Scientist: The target is a bacterial universal stress protein.

Target sequence: MKQILVALDFSDVSLLVLDHATELARAFGAKLWLLHVAAPDPDFVGYEPGPQHVRDNRAHVLREEHRQLQEWSKSLRTRGVEVTALLIQGPTVLTLLEEAKRLAVDAIVLGSHGHGRLYKLLMGSVCEGVIRATNVPVILVPARAGESALKTDAQDP

Starting binder: LEELIRAVKRFIKDRYTKEYGPDGFLEKQRISDDGRFVVIEAWRRQPPGHPNIPPMAFYLPIN

Predicted starting complex, target first:
Amino acid sequence: MKQILVALDFSDVSLLVLDHATELARAFGAKLWLLHVAAPDPDFVGYEPGPQHVRDNRAHVLREEHRQLQEWSKSLRTRGVEVTALLIQGPTVLTLLEEAKRLAVDAIVLGSHGHGRLYKLLMGSVCEGVIRATNVPVILVPARAGESALKTDAQDP
Amino acid sequence: LEELIRAVKRFIKDRYTKEYGPDGFLEKQRISDDGRFVVIEAWRRQPPGHPNIPPMAFYLPIN
Repeated sequence: MKQILVALDFSDVSLLVLDHATELARAFGAKLWLLHVAAPDPDFVGYEPGPQHVRDNRAHVLREEHRQLQEWSKSLRTRGVEVTALLIQGPTVLTLLEEAKRLAVDAIVLGSHGHGRLYKLLMGSVCEGVIRATNVPVILVPARAGESALKTDAQDP
Repeated sequence: LEELIRAVKRFIKDRYTKEYGPDGFLEKQRISDDGRFVVIEAWRRQPPGHPNIPPMAFYLPIN
């Protein structure tokens, strides 16, 4: 395990995903590739862009997401982890799988669920799609929302 | 594959022992329903009567 692709969606689980991925990178001496797959612009139909104020808001969101990735990358580098950040627009599962192949990664780290978590499912649709198609290890990191219902790490039997 | 399983179990043990103590976590190994993976799952041990949380899971391909 020498190159790890880490999928981030800026949900409440993203910091947990980063923490687990960082510890994996240290334990295995691996490089991290931080990948955010941004949704395609929903107002872009064919070759026509949407209204200008919608395009300006989208551009601001993408710039902020890129800035956040760079801040996380800088923080991980100060902890001695080799890291590169990528922001790509596209369908989430397909883009993850294409980048994993292009970069020849040895493992993929995902949150078990993304936004709008369905708590009676064991994993989200992104995870199912990646596991169905992958030939490398996949690491699933659980969301903290169930942990909040259990009063956090300070709670013991 | 066996070396990877061993390395993953060592990682889980080191991390969960540091966070929760040597008896503060559960670990299970199984084969995935489609037979394609060894699945290693780890949980923080929950007090009686508390709801389960999803595990951290490692899906390791069987080649």

All structures and binding outcomes here are computed predictions, not measurements.

The first round changes binder Ile53 to Tyr. The isoleucine only grazes target Gly146. What happens?

Colleague: The design ranks about the same, so the starting binder remains the parent. Tyrosine rests against target Ala145, a small contact that seems to add little.

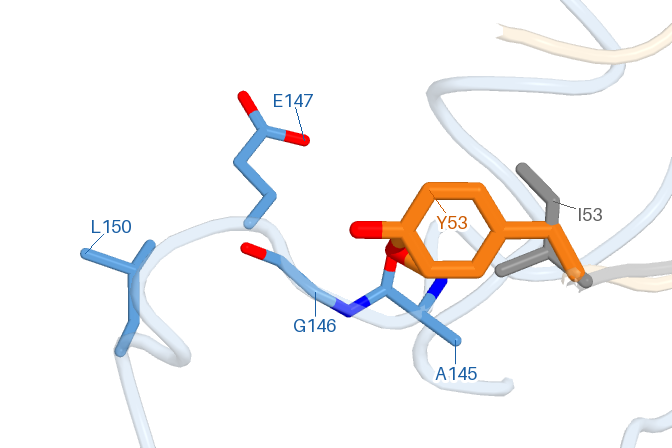
Ile53 to Tyr near target Ala145 and Gly146, with the old side chain gray, the new one orange and target residues blue. Dashes in these pictures mark polar contacts in a single prediction; only those that persist from model to model count as bonds in the text.

Scientist: What about Phe11 to Tyr, in the binder's first helix? The phenylalanine lies against target Glu23, Leu24 and Ala27.

Colleague: That ranks better and becomes the parent. The ring still meets Glu23 and Leu24, and the tyrosine now hydrogen bonds to target His20. Adding a polar tip while keeping the ring probably suits this partly polar helix face.

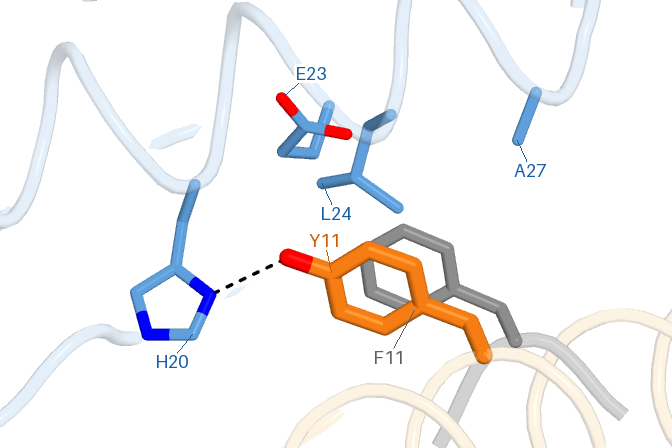
Phe11 to Tyr, with target His20, Glu23, Leu24 and Ala27.

Scientist: Next is Phe58 to Leu, in the binder's third strand, where the ring touches target Ile139.

Colleague: It is inferior by the score. Leucine still reaches Ile139, but binder Arg36 and Tyr59 lose side-chain packing with target Arg132 and Val138, despite new contacts elsewhere. The smaller residue may support the interface less well.

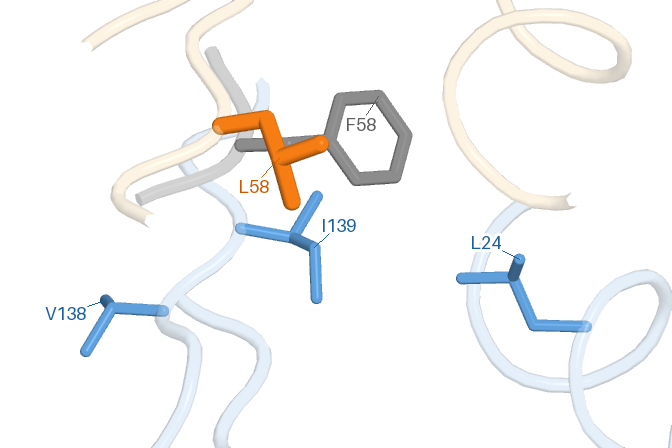
Phe58 to Leu, with target Leu24, Val138 and Ile139.

Scientist: How about Ile53 to Glu with Pro54 to Leu? In this parent, Ile53 touches target Ala145, while Pro54 skims target His113, Leu122 and Pro142.

Colleague: The pair is predicted to be tolerated, with no gain, so the parent stays. Glu53 keeps the Ala145 contact. Leu54 brushes more of the target, including the loop around Lys120, but settles firmly against none of it.

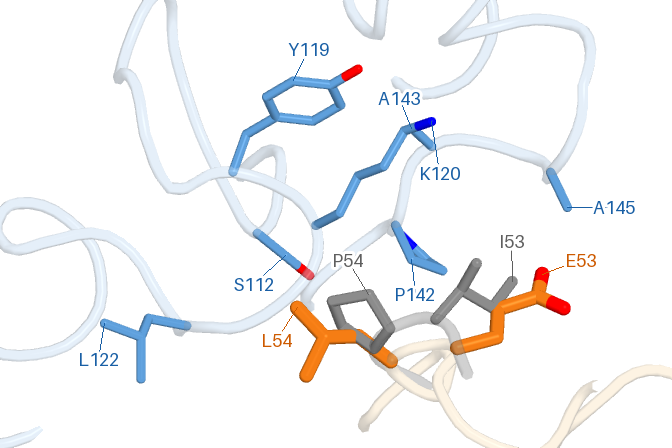
Ile53 to Glu and Pro54 to Leu, with target Lys120, Leu122, Pro142 and Ala145.

Scientist: And Ile53 to Phe alone, at that same contact with target Ala145?

Colleague: The ranking is essentially unchanged, and so is the parent. Phenylalanine also touches Ala145. Branched, aromatic and acidic side chains have fared alike here, which suggests a peripheral position.

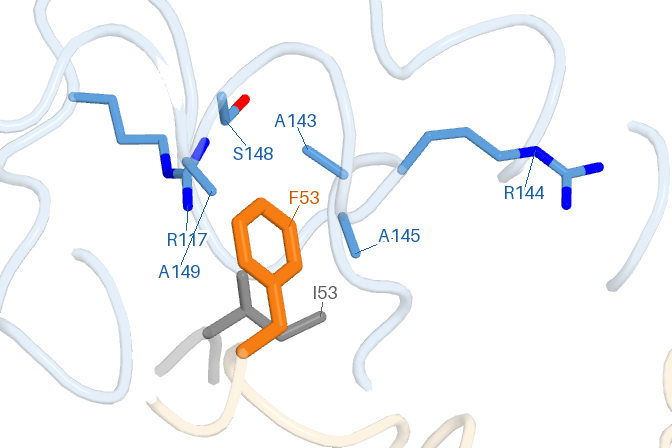
Ile53 to Phe, with target Ala143, Arg144 and Ala145.

Scientist: Now binder Tyr11 to Leu. The tyrosine bonds to target His20 and lies along Glu23 and Leu24.

Colleague: This substitution is predicted to be damaging. Leucine trades those partners for target Ala27 and Phe28. With neither ring nor hydroxyl, it apparently cannot span the same stretch of helix, so Tyr11 stays.

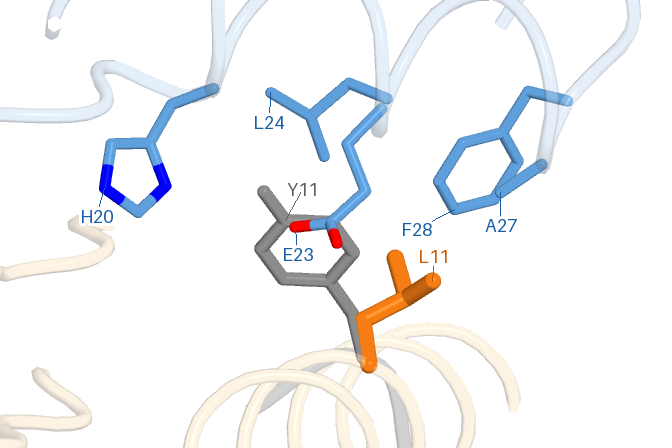
Tyr11 to Leu, with target His20, Glu23, Leu24, Ala27 and Phe28.

Scientist: The next round combines Phe37 to Val with Ala57 to Met. Phe37, in the binder's second strand, touches target Ile131. Ala57 sits against target Leu140 and pairs with its backbone.

Colleague: Together they rank worse. Met57 keeps both Leu140 interactions, but Val37 has no lasting target contact, and neighboring Arg36 loses its hydrogen bonds to the backbone of target Ile131 and Arg132. That loss may matter, though either substitution could be responsible.

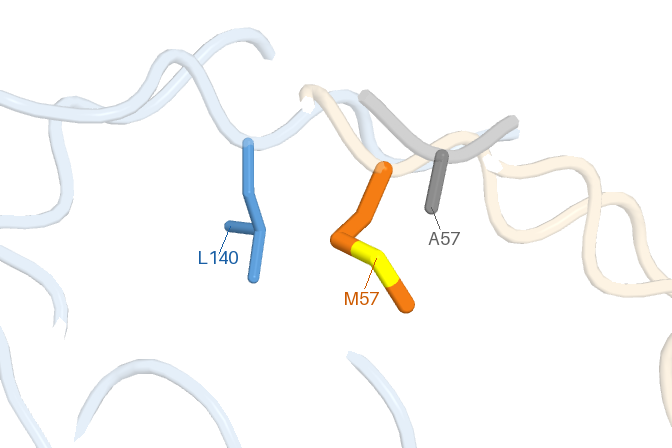
Ala57 to Met, with target Leu140.

Scientist: What of Pro55 to Leu with Met56 to Glu, in the third strand? Pro55 only brushes target Ser112, Leu122, Leu140 and Pro142. Met56 rests on target His20 and Pro142.

Colleague: The combination is predicted to be advantageous and becomes the parent. The binder shifts, and Leu55 lies against target Arg144, with a backbone hydrogen bond to it. Glu56 hydrogen bonds to His20 and touches Ile139. Binder Tyr11 gives up its own His20 bond but gains target Ala27 and Phe28. Removing proline frees a backbone NH, and glutamate offers histidine a polar partner. Either could help, and the credit cannot be divided.

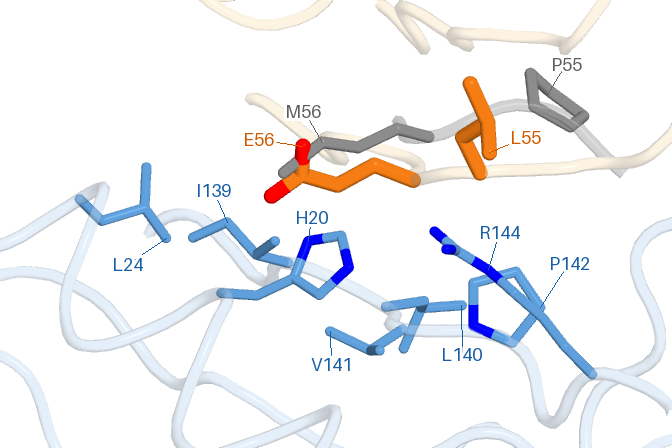
Pro55 to Leu and Met56 to Glu, with target His20, Ile139, Pro142 and Arg144.

Scientist: Then comes binder Asp23 to Ser with Phe58 to Tyr. Asp23 is in a loop with no regular target contact, and Phe58 now touches target Leu24 and Ile139.

Colleague: By the score, that design is inferior. Ser23 stays clear of the target and Tyr58 keeps both partners, but binder Glu56 loses Ile139. A hydroxyl may sit poorly between two hydrophobic residues, although the loop substitution could also contribute.

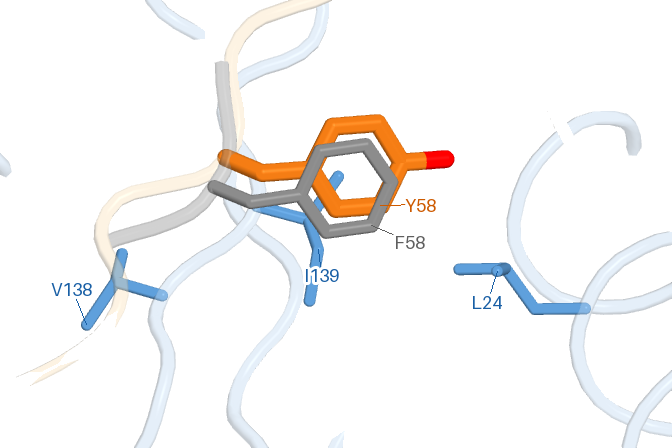
Phe58 to Tyr, with target Leu24, Val138 and Ile139.

Scientist: And Tyr59 to Arg? This binder tyrosine covers target Met123, Ile131, Val138 and Leu140, and pairs with the Val138 backbone.

Colleague: It ranks worse. The backbone pairing survives, but of the side-chain contacts only Ile131 remains. A flexible, charged residue is probably a poor replacement for a broad ring on this hydrophobic patch.

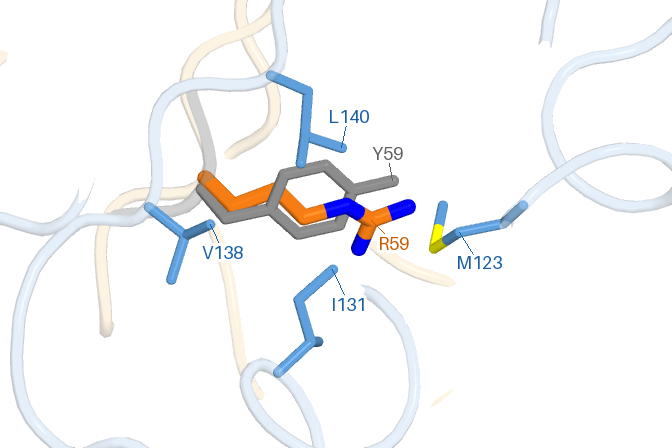
Tyr59 to Arg, with target Met123, Ile131, Val138 and Leu140.

Scientist: What about Phe37 to Ser alone? Here the binder's ring touches target Ile131 and Thr134.

Colleague: That comes out level with the parent, which is retained. Serine loses both contacts, so the ring looks dispensable. This casts some suspicion on Met57 in the earlier pair, but that round used valine and a different parent.

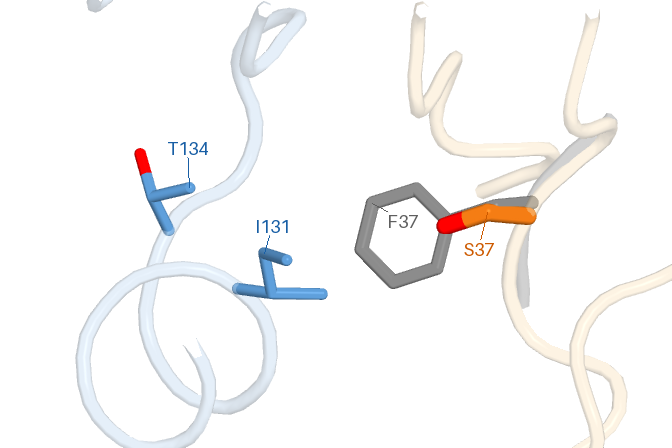
Phe37 to Ser, with target Ile131 and Thr134.

Scientist: Next, Pro61 to Arg, at the end of the binder's third strand. The proline nestles against target Val136 and Pro137.

Colleague: The prediction is that it is damaging. Arginine touches target Asn135 and hydrogen bonds to the Thr134 backbone, but leaves both of the proline's partners. Binder Arg36 also loses its bond to Ile131. The new bond seemingly cannot make up for proline's compact fit.

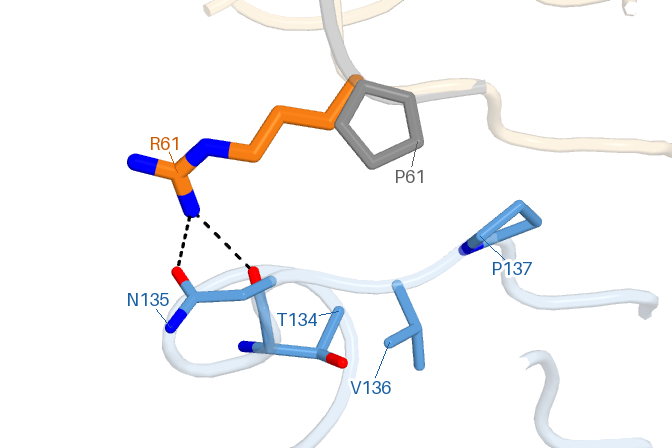
Pro61 to Arg, with target Thr134, Asn135, Val136 and Pro137.

Scientist: How does binder Arg44 to Glu fare together with Ile53 to Glu? Neither residue has a persistent target contact in this parent.

Colleague: The pair ranks worse. Glu53 bonds to the backbone of target Ala145 and Glu44 finds no partner, while the binder moves and its Arg15 loses target His20. Since Glu53 was tolerated in another combination, the charge reversal at 44 is a plausible cause, perhaps acting through the binder's own fold.

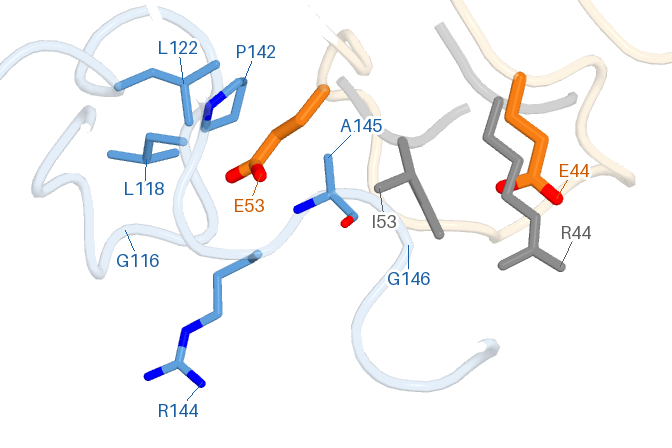
Arg44 to Glu and Ile53 to Glu, with target Arg144, Ala145 and Gly146.

Scientist: Take Glu41 to Phe with Pro61 to Thr. Glu41, in the binder's second strand, just grazes target Leu121, and Pro61 sits against target Val136 and Pro137.

Colleague: That design is far inferior by the score. Phe41 meets target Leu118 and Tyr119, while Thr61 only skims Thr134, Asn135 and Val136. The binder shifts, and its Phe37, Glu56 and Tyr59 each lose a contact. Losing the proline may hurt again, but the new ring could also draw the binder out of position.

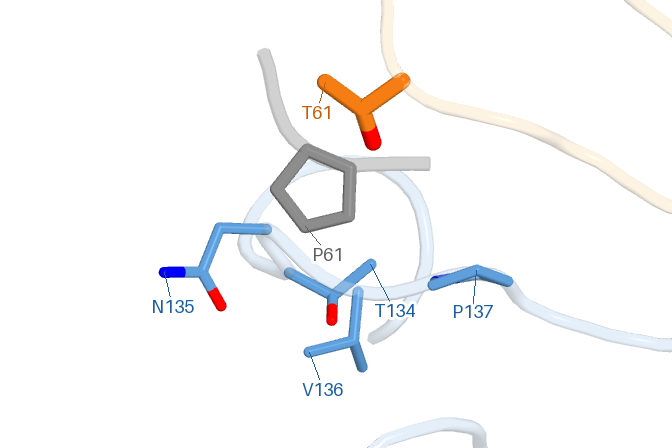
Pro61 to Thr, with target Thr134, Asn135, Val136 and Pro137.

Scientist: And Tyr16 to Asn, in the binder's first helix? The tyrosine makes only slight contact with target His20 and Arg144.

Colleague: It ranks worse. Asn16 has no stable target contact and binder Glu56 loses Ile139, though binder Arg15 gains a salt bridge with target Glu23. The contacts do not clearly explain this result. The ring may help brace the binder itself.

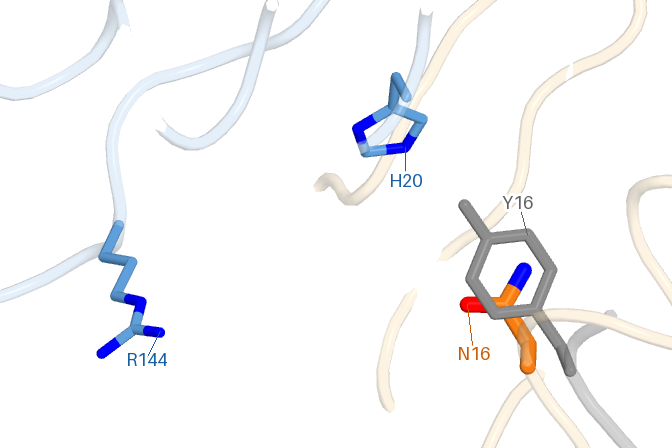
Tyr16 to Asn, with target His20 and Arg144.

Scientist: What about Glu56 to Asn? This binder glutamate hydrogen bonds to target His20 and lies against both it and Ile139.

Colleague: That is predicted to be damaging. Asparagine still touches His20, but the hydrogen bond and the Ile139 contact disappear as the binder shifts. Glutamate's extra length, its charge or both probably matter.

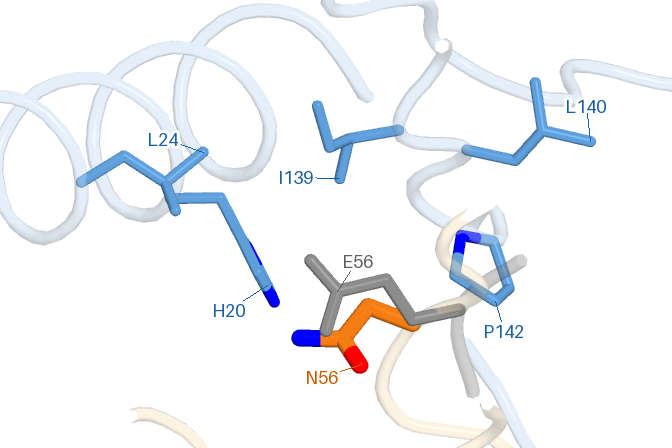
Glu56 to Asn, with target His20, Leu24 and Ile139.

Scientist: Which design is best overall?

Colleague: The one carrying Phe11 to Tyr, Pro55 to Leu and Met56 to Glu. It ranks far better than the starting binder, and its interface is predicted with confidence.

Final sequence: LEELIRAVKRYIKDRYTKEYGPDGFLEKQRISDDGRFVVIEAWRRQPPGHPNIPLEAFYLPIN

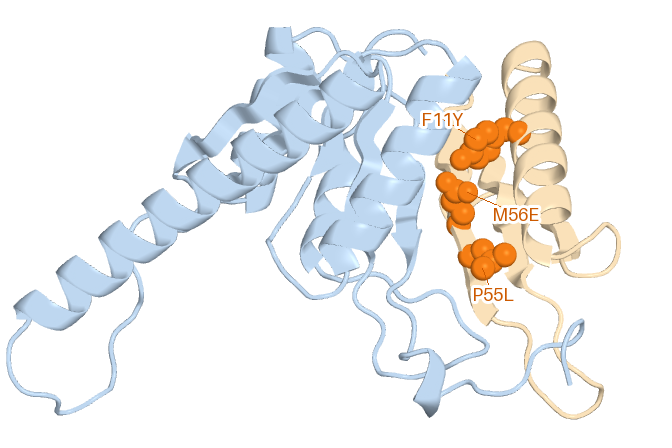
The whole final complex, with the target pale blue, the binder pale orange and side chains that differ from the start as orange spheres.

Scientist: So what does this target want from a binder?

Colleague: The predictions favor a strand that pairs with the target's own, with binder Ala57 and Tyr59 bonding to the backbones of target Leu140 and Val138. Along that strand they favor Phe58 against Leu24 and Ile139, Tyr59 over the hydrophobic patch around Ile131, and a compact Pro61 against Val136 and Pro137. Leu55 and Glu56 are favored as a pair, reaching target Arg144 and His20.

On the binder's helix, they favor tyrosine at 11, lying along the target helix from Glu23 to Phe28. The model also has binder Arg15 engaging target Asp19 and His20, and binder Arg36 bonding to the backbone of Ile131 and Arg132, though neither arginine was varied.

Binder positions 37 and 53 look permissive. The predictions argue against leucine at 11 or 58, arginine at 59 or 61, and asparagine at 16 or 56. They also discourage giving up established packing for an extra contact at the edge of the interface.